User: The target is the PKD domain of human Polycystin-1: RGLSVDMSLAVEQGAPVVVSAAVQTGDNITWTFDMGDGTVLSGPEATVEHVYLRAQNCTVTVGAASPAGHLARSLHVLVFVLEVLR
The starting minibinder is: SMRVELKIERDEENNLLIIYNKNGGLTEEEAVDRIAEAAREFVGPDAFPEEVYRQAARAILARIIRDLRENEDTILRVRMARAGVSAEDAQ

Here is the predicted structure of the unmutated complex.
Amino acid sequence: RGLSVDMSLAVEQGAPVVVSAAVQTGDNITWTFDMGDGTVLSGPEATVEHVYLRAQNCTVTVGAASPAGHLARSLHVLVFVLEVLR
Amino acid sequence: SMRVELKIERDEENNLLIIYNKNGGLTEEEAVDRIAEAAREFVGPDAFPEEVYRQAARAILARIIRDLRENEDTILRVRMARAGVSAEDAQ
């Protein structure tokens, strides 16, 4: 366990959401962010910003890989759309 | 804090419609409770923890309050995916 993930789990379509992750120990972490809508981001950054484009229920999976091993955590995210009709 | 009146219905496409105006009797917390319960009922009772529906409700209410700064009333359509309607969310 040592993997933590922080993001809003109720997200408005079109609004940027920030996903931040951390591990307790390790260096040379390769982060993977599967946002559940077809977007997968990978690299050295532990923080990403994403915009969802439609109402859906997404499973977001964050992975942390290093020479010492691999950790992953999934979150369920509710994406909603707001529209003023007047 | 602003007090509002809410009426929550469904439209022909089975979205939530929130009809809101100033000068109602609901406090912010009462409005959040009502919106969260409607969202939970709409999406599905076990699709998400209660805290997720409350977070959605706070965002929805914040949008309502912002709109009421310049308007007496309006209609907000909220689109969410129902559990069991979409194959990617069978829960």
């Amino acid at each position: 366990r040592g993997l933590s993930v922080d993001m809003s789990l109720a997200v408005e379509q079109g609004a940027p959401v920030v996903v931040s992750a951390a591990v307790q120990t390790g260096d040379n972490i390769t982060w993977t962010f599967d946002m559940g809508d077809g977007t997968v981001l990978s690299g050295p950054e532990a923080t990403v910003e994403h915009v969802y484009l439609r109402a859906q229920n997404c499973t977001v999976t964050v992975g942390a890989a290093s020479p010492a091993g691999h950790l992953a955590r999934s979150l369920h995210v509710l994406v909603f759309v707001l529209e003023v009709l007047r | 804090s602003m007090r509002v009146e809410l009426k929550i219905e469904r439209d022909e496409e089975n979205n939530l419609l929130i009809i809101y105006n100033k000068n109602g009797g609901l406090t912010e917390e009462e409005a959040v409770d009502r919106i969260a319960e409607a969202a939970r009922e709409f999406v599905g009772p076990d699709a998400f923890p209660e805290e997720v529906y409350r977070q959605a409700a706070r965002a929805i209410l914040a949008r309502i309050i912002r709109d009421l700064r310049e308007n007496e009333d309006t209609i907000l359509r909220v689109r969410m995916a129902r559990a069991g309607v979409s194959a990617e969310d069978a829960q």
Every structure and every effect on binding here is computed by a prediction model, not measured.

The first design combines R66A, T74G and A81L. Binder Arg66 has no lasting target contact, Thr74 grazes target Val84 and Arg86, and Ala81 rests on target Gln56 while its backbone hydrogen-bonds to Asn57. Say whether this set hurts or helps predicted binding.

Model: Neither, so the start remains the best design so far. The binder shifts, and its Leu81 meets target Val81 through packing and a backbone hydrogen bond. Binder Asn71 gains a hydrogen bond to target Arg86, but binder Ile75 loses its hold on target Leu85. Gains and losses may cancel.

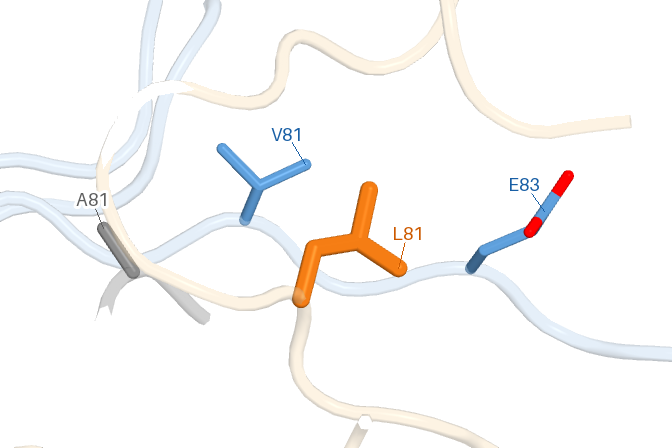
A81L near target Val81 and Glu83 (blue), with the old side chain gray, the new one orange and the old binder laid onto the new pose. The close-ups each come from a single predicted structure, whose polar contacts are dashed; the text counts only contacts that most of the models share.

User: Binder Tyr53 lies against target Leu78, and binder Ile60 and Val78 against target Leu82. Could Y53L, I60M and V78T together weaken the interaction?

Model: Unlikely; it is predicted to stay similar, and the replacements are dropped. Binder Leu53 only brushes target Leu78, but Met60 and Thr78 both still reach target Leu82, which perhaps keeps that nonpolar side chain adequately covered.

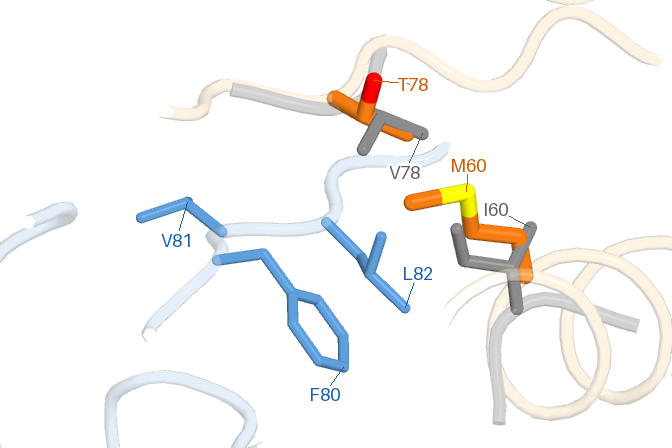
V78T and I60M with target Phe80, Val81 and Leu82.

User: Binder Asp73, in the third strand, grazes target Arg86. Does D73E reduce the modelled affinity?

Model: No, predicted affinity stays as it is, and the start stands. Glu73 keeps the negative charge and, though longer, still only grazes that arginine, which may be why little changes.

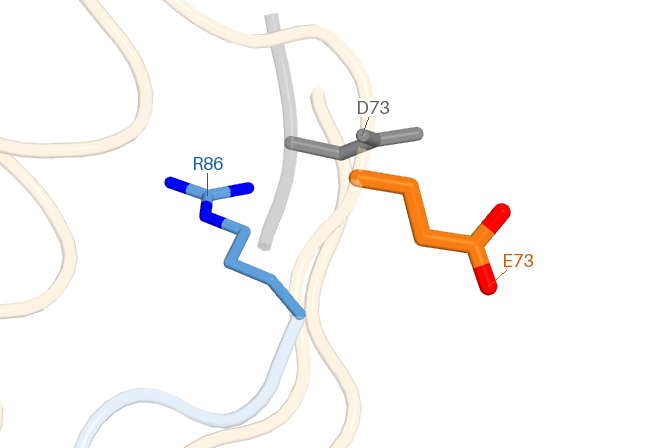
D73E beside target Arg86.

User: Next door, binder Thr74 lightly touches target Val84 and Arg86. Is the T74Q variant expected to bind more tightly than the best design so far?

Model: Yes, it is predicted to bind more tightly, and T74Q is carried forward. Gln74 settles against target Val84, and binder Leu76 gains contact with target Glu83. The longer side chain probably reaches the valine more easily than threonine does.

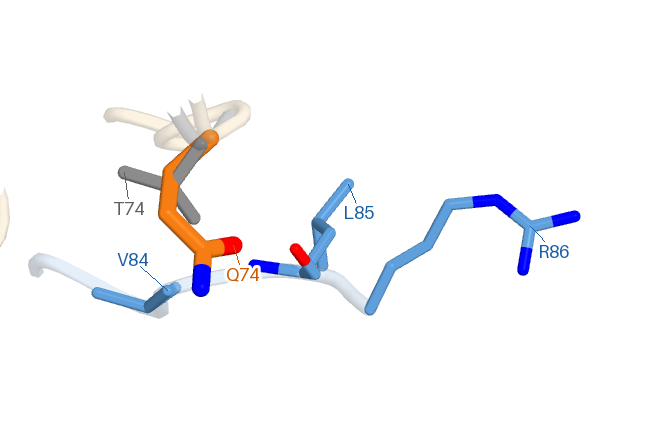
T74Q with target Val84, Leu85 and Arg86.

User: Binder Asn21, in the second strand, makes no consistent target contact. Say whether N21Y hurts or helps predicted binding.

Model: It hurts predicted binding badly and is dropped. Tyr21 only skims target Val84. Although other contacts form nearby, binder Ile60 leaves target Leu82 and binder Arg77 loses its salt bridge to target Glu83. Making room for the ring may disturb the neighbouring interface.

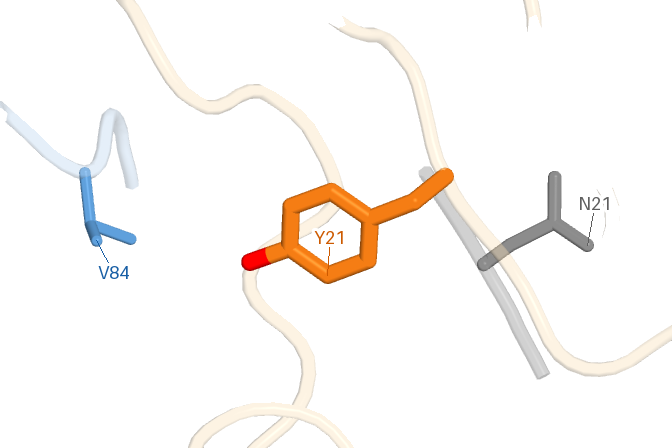
N21Y near target Val84, with the old binder laid onto the new pose.

User: Binder Tyr20 brushes target Val84, and binder Gln55 brushes target Ser8, Leu9 and Ala10. Binder Ile75 holds target Leu85 by packing and a backbone hydrogen bond. Could Y20L, Q55W and I75W weaken the interaction?

Model: Yes, it is predicted to be far weaker, so none is kept. Binder Leu20 has no lasting target contact, and Trp55 hardly reaches target Ala10. Binder Trp75 retains both links to target Leu85 and also meets Arg86. These modest contact changes don't explain so large a loss, and no single replacement can be blamed.

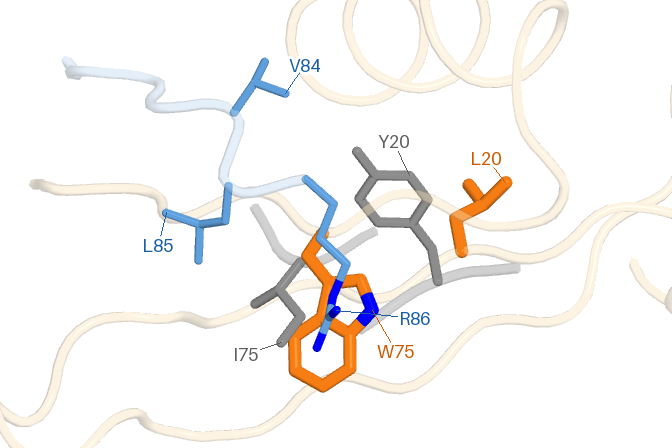
I75W and Y20L with target Val84, Leu85 and Arg86.

User: Binder Ala59, in the second helix, sits against target Phe80. Does A59I reduce the computed affinity?

Model: No, it raises the computed affinity, and A59I joins T74Q in the best design so far. Ile59 touches the same target residue, with no new partners elsewhere. A larger aliphatic side chain probably covers more of the aromatic ring than a lone methyl group can.

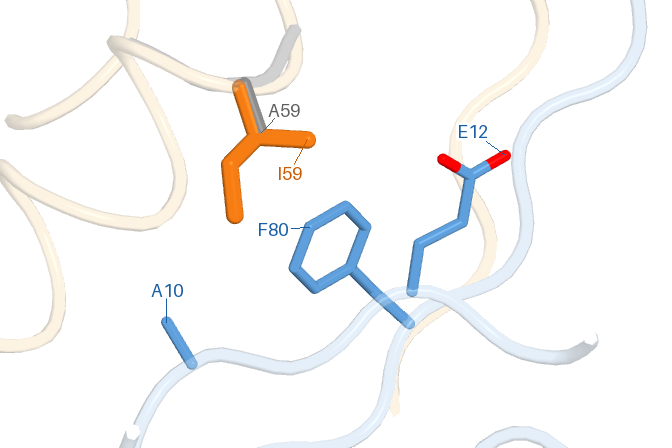
A59I with target Ala10, Glu12 and Phe80.

User: Binder Ile75 still leans on target Leu85 and pairs with its backbone. Is the I75T variant predicted to bind more tightly than the best design so far?

Model: No, modelled binding is essentially unchanged, so isoleucine stays. Thr75 keeps both interactions, though binder Gln74 slips off target Val84. The backbone hydrogen bond, which either residue can supply, may matter more here than the side chain.

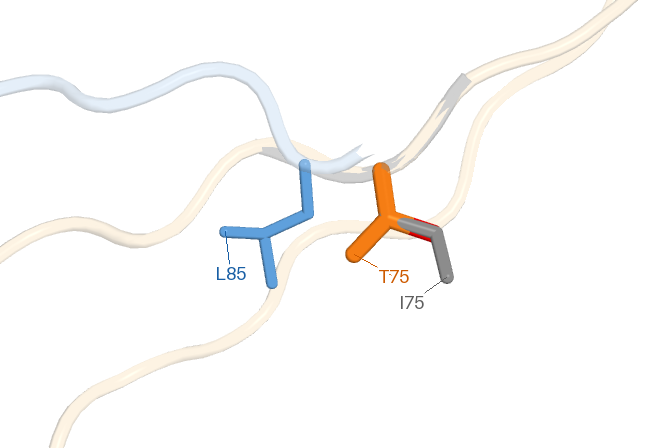
I75T beside target Leu85.

User: Binder Asp73 now has no lasting target contact, and Gln74 rests on target Val84. Binder Ala81 touches target Gln56 and hydrogen-bonds through its backbone to Asn57. Say whether D73E, Q74G and A81L together hurt or help predicted binding.

Model: They help slightly in the prediction, and all three are carried forward. Binder Glu73 and Gly74 only graze target Arg86, while Leu81 keeps alanine's contacts and adds target Ala55. Binder Arg63 reaches target Val84, and binder Asp67 forms a salt bridge with target Arg86. These gains may outweigh the lost glutamine contact, but the credit belongs to the set.

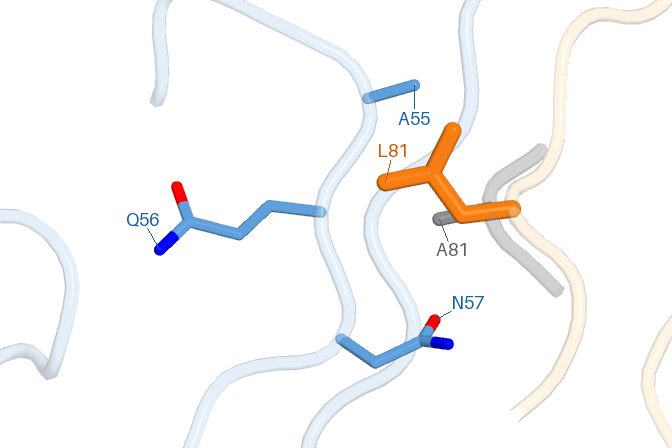
A81L with target Ala55, Gln56 and Asn57.

User: Binder Ile75 pairs with target Leu85, binder Leu76 lies across target Leu82, Glu83 and Val84, and binder Leu81 contacts target Ala55, Gln56 and Asn57. Could I75M, L76H and L81Y weaken the interaction?

Model: Yes, a slight weakening is predicted, and the set is dropped. The pose moves: binder Met75 hydrogen-bonds through its backbone to target Arg86, which His76 merely brushes, and binder Tyr81 packs and hydrogen-bonds with target Val81 and Glu83. The strand seems to slide along the target, with new bonds perhaps partly offsetting the lost nonpolar packing.

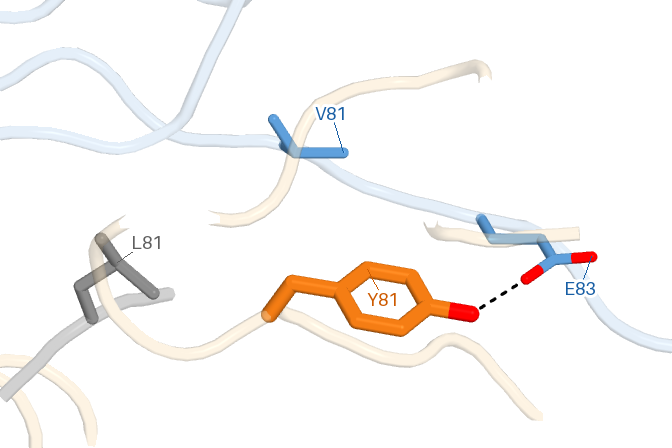
L81Y near target Val81 and Glu83, with the old binder laid onto the new pose.

User: Binder Val52, in the second helix, nestles against target Leu9 and Leu78. Does V52F reduce the expected affinity?

Model: Yes, predicted affinity falls sharply, so valine stays. Phe52 keeps both partners and adds target Ala10, but binder Phe48, Tyr53 and Ala56 lose their respective contacts with target Asn57, Leu78 and Phe80. The ring is probably too bulky, propping its neighbours away from the surface.

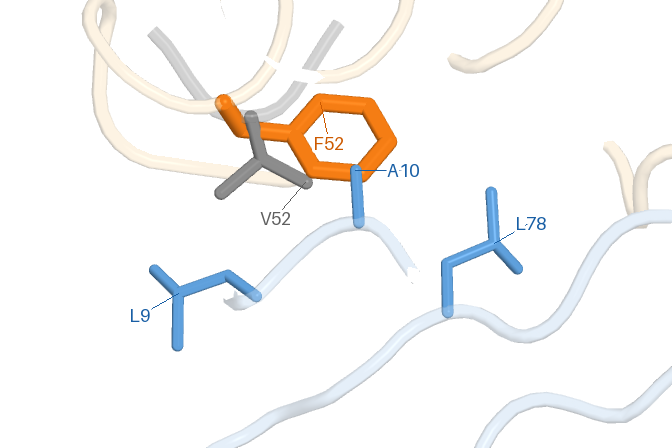
V52F with target Leu9, Ala10 and Leu78.

User: Binder Ile59 rests on target Phe80. Is the I59L variant expected to bind more tightly than the best design so far?

Model: No, predicted binding is about the same, and isoleucine is retained. Leu59 meets the same ring, suggesting that size and nonpolar character count for more here than where the side chain branches.

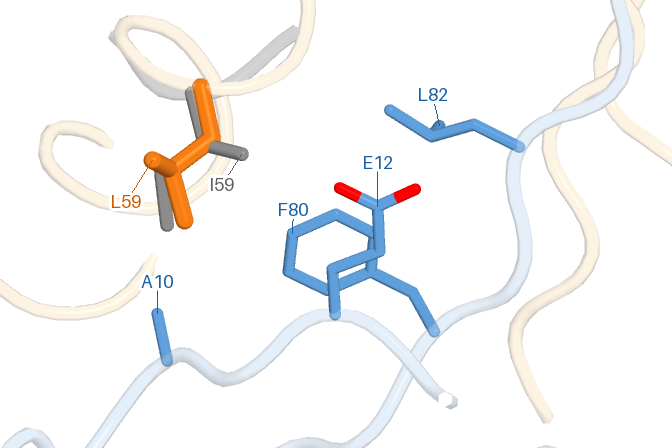
I59L with target Ala10, Glu12, Phe80 and Leu82.

User: Binder Ile60 presses against target Leu82. Say whether I60S hurts or helps predicted binding.

Model: It hurts greatly in the prediction and is dropped. Ser60 scarcely reaches target Phe80 and Leu82, and the binder shifts. Its Arg63 leaves target Leu82 and Val84, and its Asp67 loses the salt bridge to target Arg86. Small, polar serine probably cannot cover this hydrophobic patch as isoleucine or methionine can.

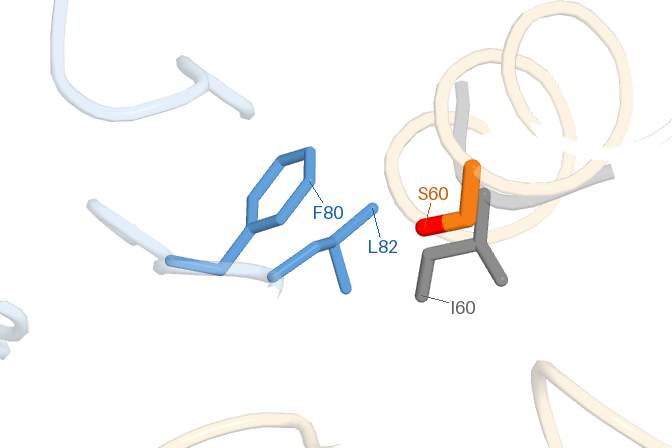
I60S with target Phe80 and Leu82.

User: Binder Ala56 touches target Phe80, binder Glu73 grazes target Arg86, and binder Leu81 contacts target Ala55, Gln56 and Asn57. Could A56F, E73R and L81T weaken the interaction?

Model: Yes, it is predicted to weaken, so none is kept. Binder Phe56 spans target Leu78 and Phe80, and the backbone of binder Arg73 hydrogen-bonds to target Arg86. Binder Thr81 keeps the bond to target Asn57 but trades packing for a hydrogen bond to the backbone of target Ala55. Binder Tyr53 loses target Leu78. Crowding, charge repulsion or lost packing could each contribute, but their effects cannot be separated.

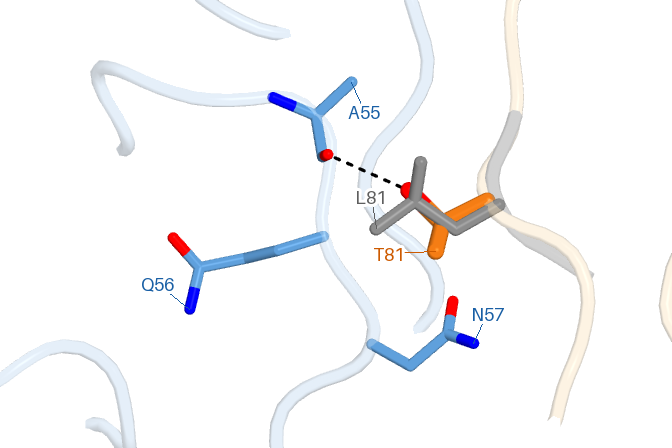
L81T with target Ala55, Gln56 and Asn57.

User: Which design is best overall, and what does this target want from a binder?

Model: The best differs from the start by A59I, D73E, T74G and A81L, and is predicted to bind far better, with a confidently modelled interface: SMRVELKIERDEENNLLIIYNKNGGLTEEEAVDRIAEAAREFVGPDAFPEEVYRQAARIILARIIRDLRENEEGILRVRMLRAGVSAEDAQ

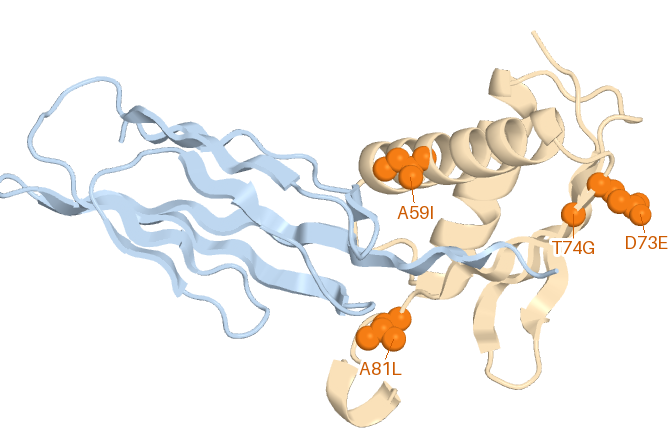
The final complex, with the target pale blue, the binder pale orange and side chains that differ from the start as orange spheres.

The predictions favor a binder strand whose positions 75, 77 and 79 pair with the backbone of target Leu85, Glu83 and Val81. Position 75 accepts isoleucine or threonine. In the best design, binder Arg77 and Asp67 add salt bridges to target Glu83 and Arg86, and binder Leu81 rests on target Ala55 and Gln56.

They also favor well-fitted nonpolar cover for target Leu78, Phe80 and Leu82. Binder Phe48, Val52 and Tyr53 cover the first, Ala56, Ile59 and Met80 the second, and Ile60, Leu76 and Val78 the third. Binder position 59 prefers isoleucine or leucine to alanine, position 60 suits a sizeable hydrophobic side chain, and position 52 a compact one. The predictions argue against serine at 60, phenylalanine at 52 and tyrosine at 21, where each replacement gains some contacts but disrupts others.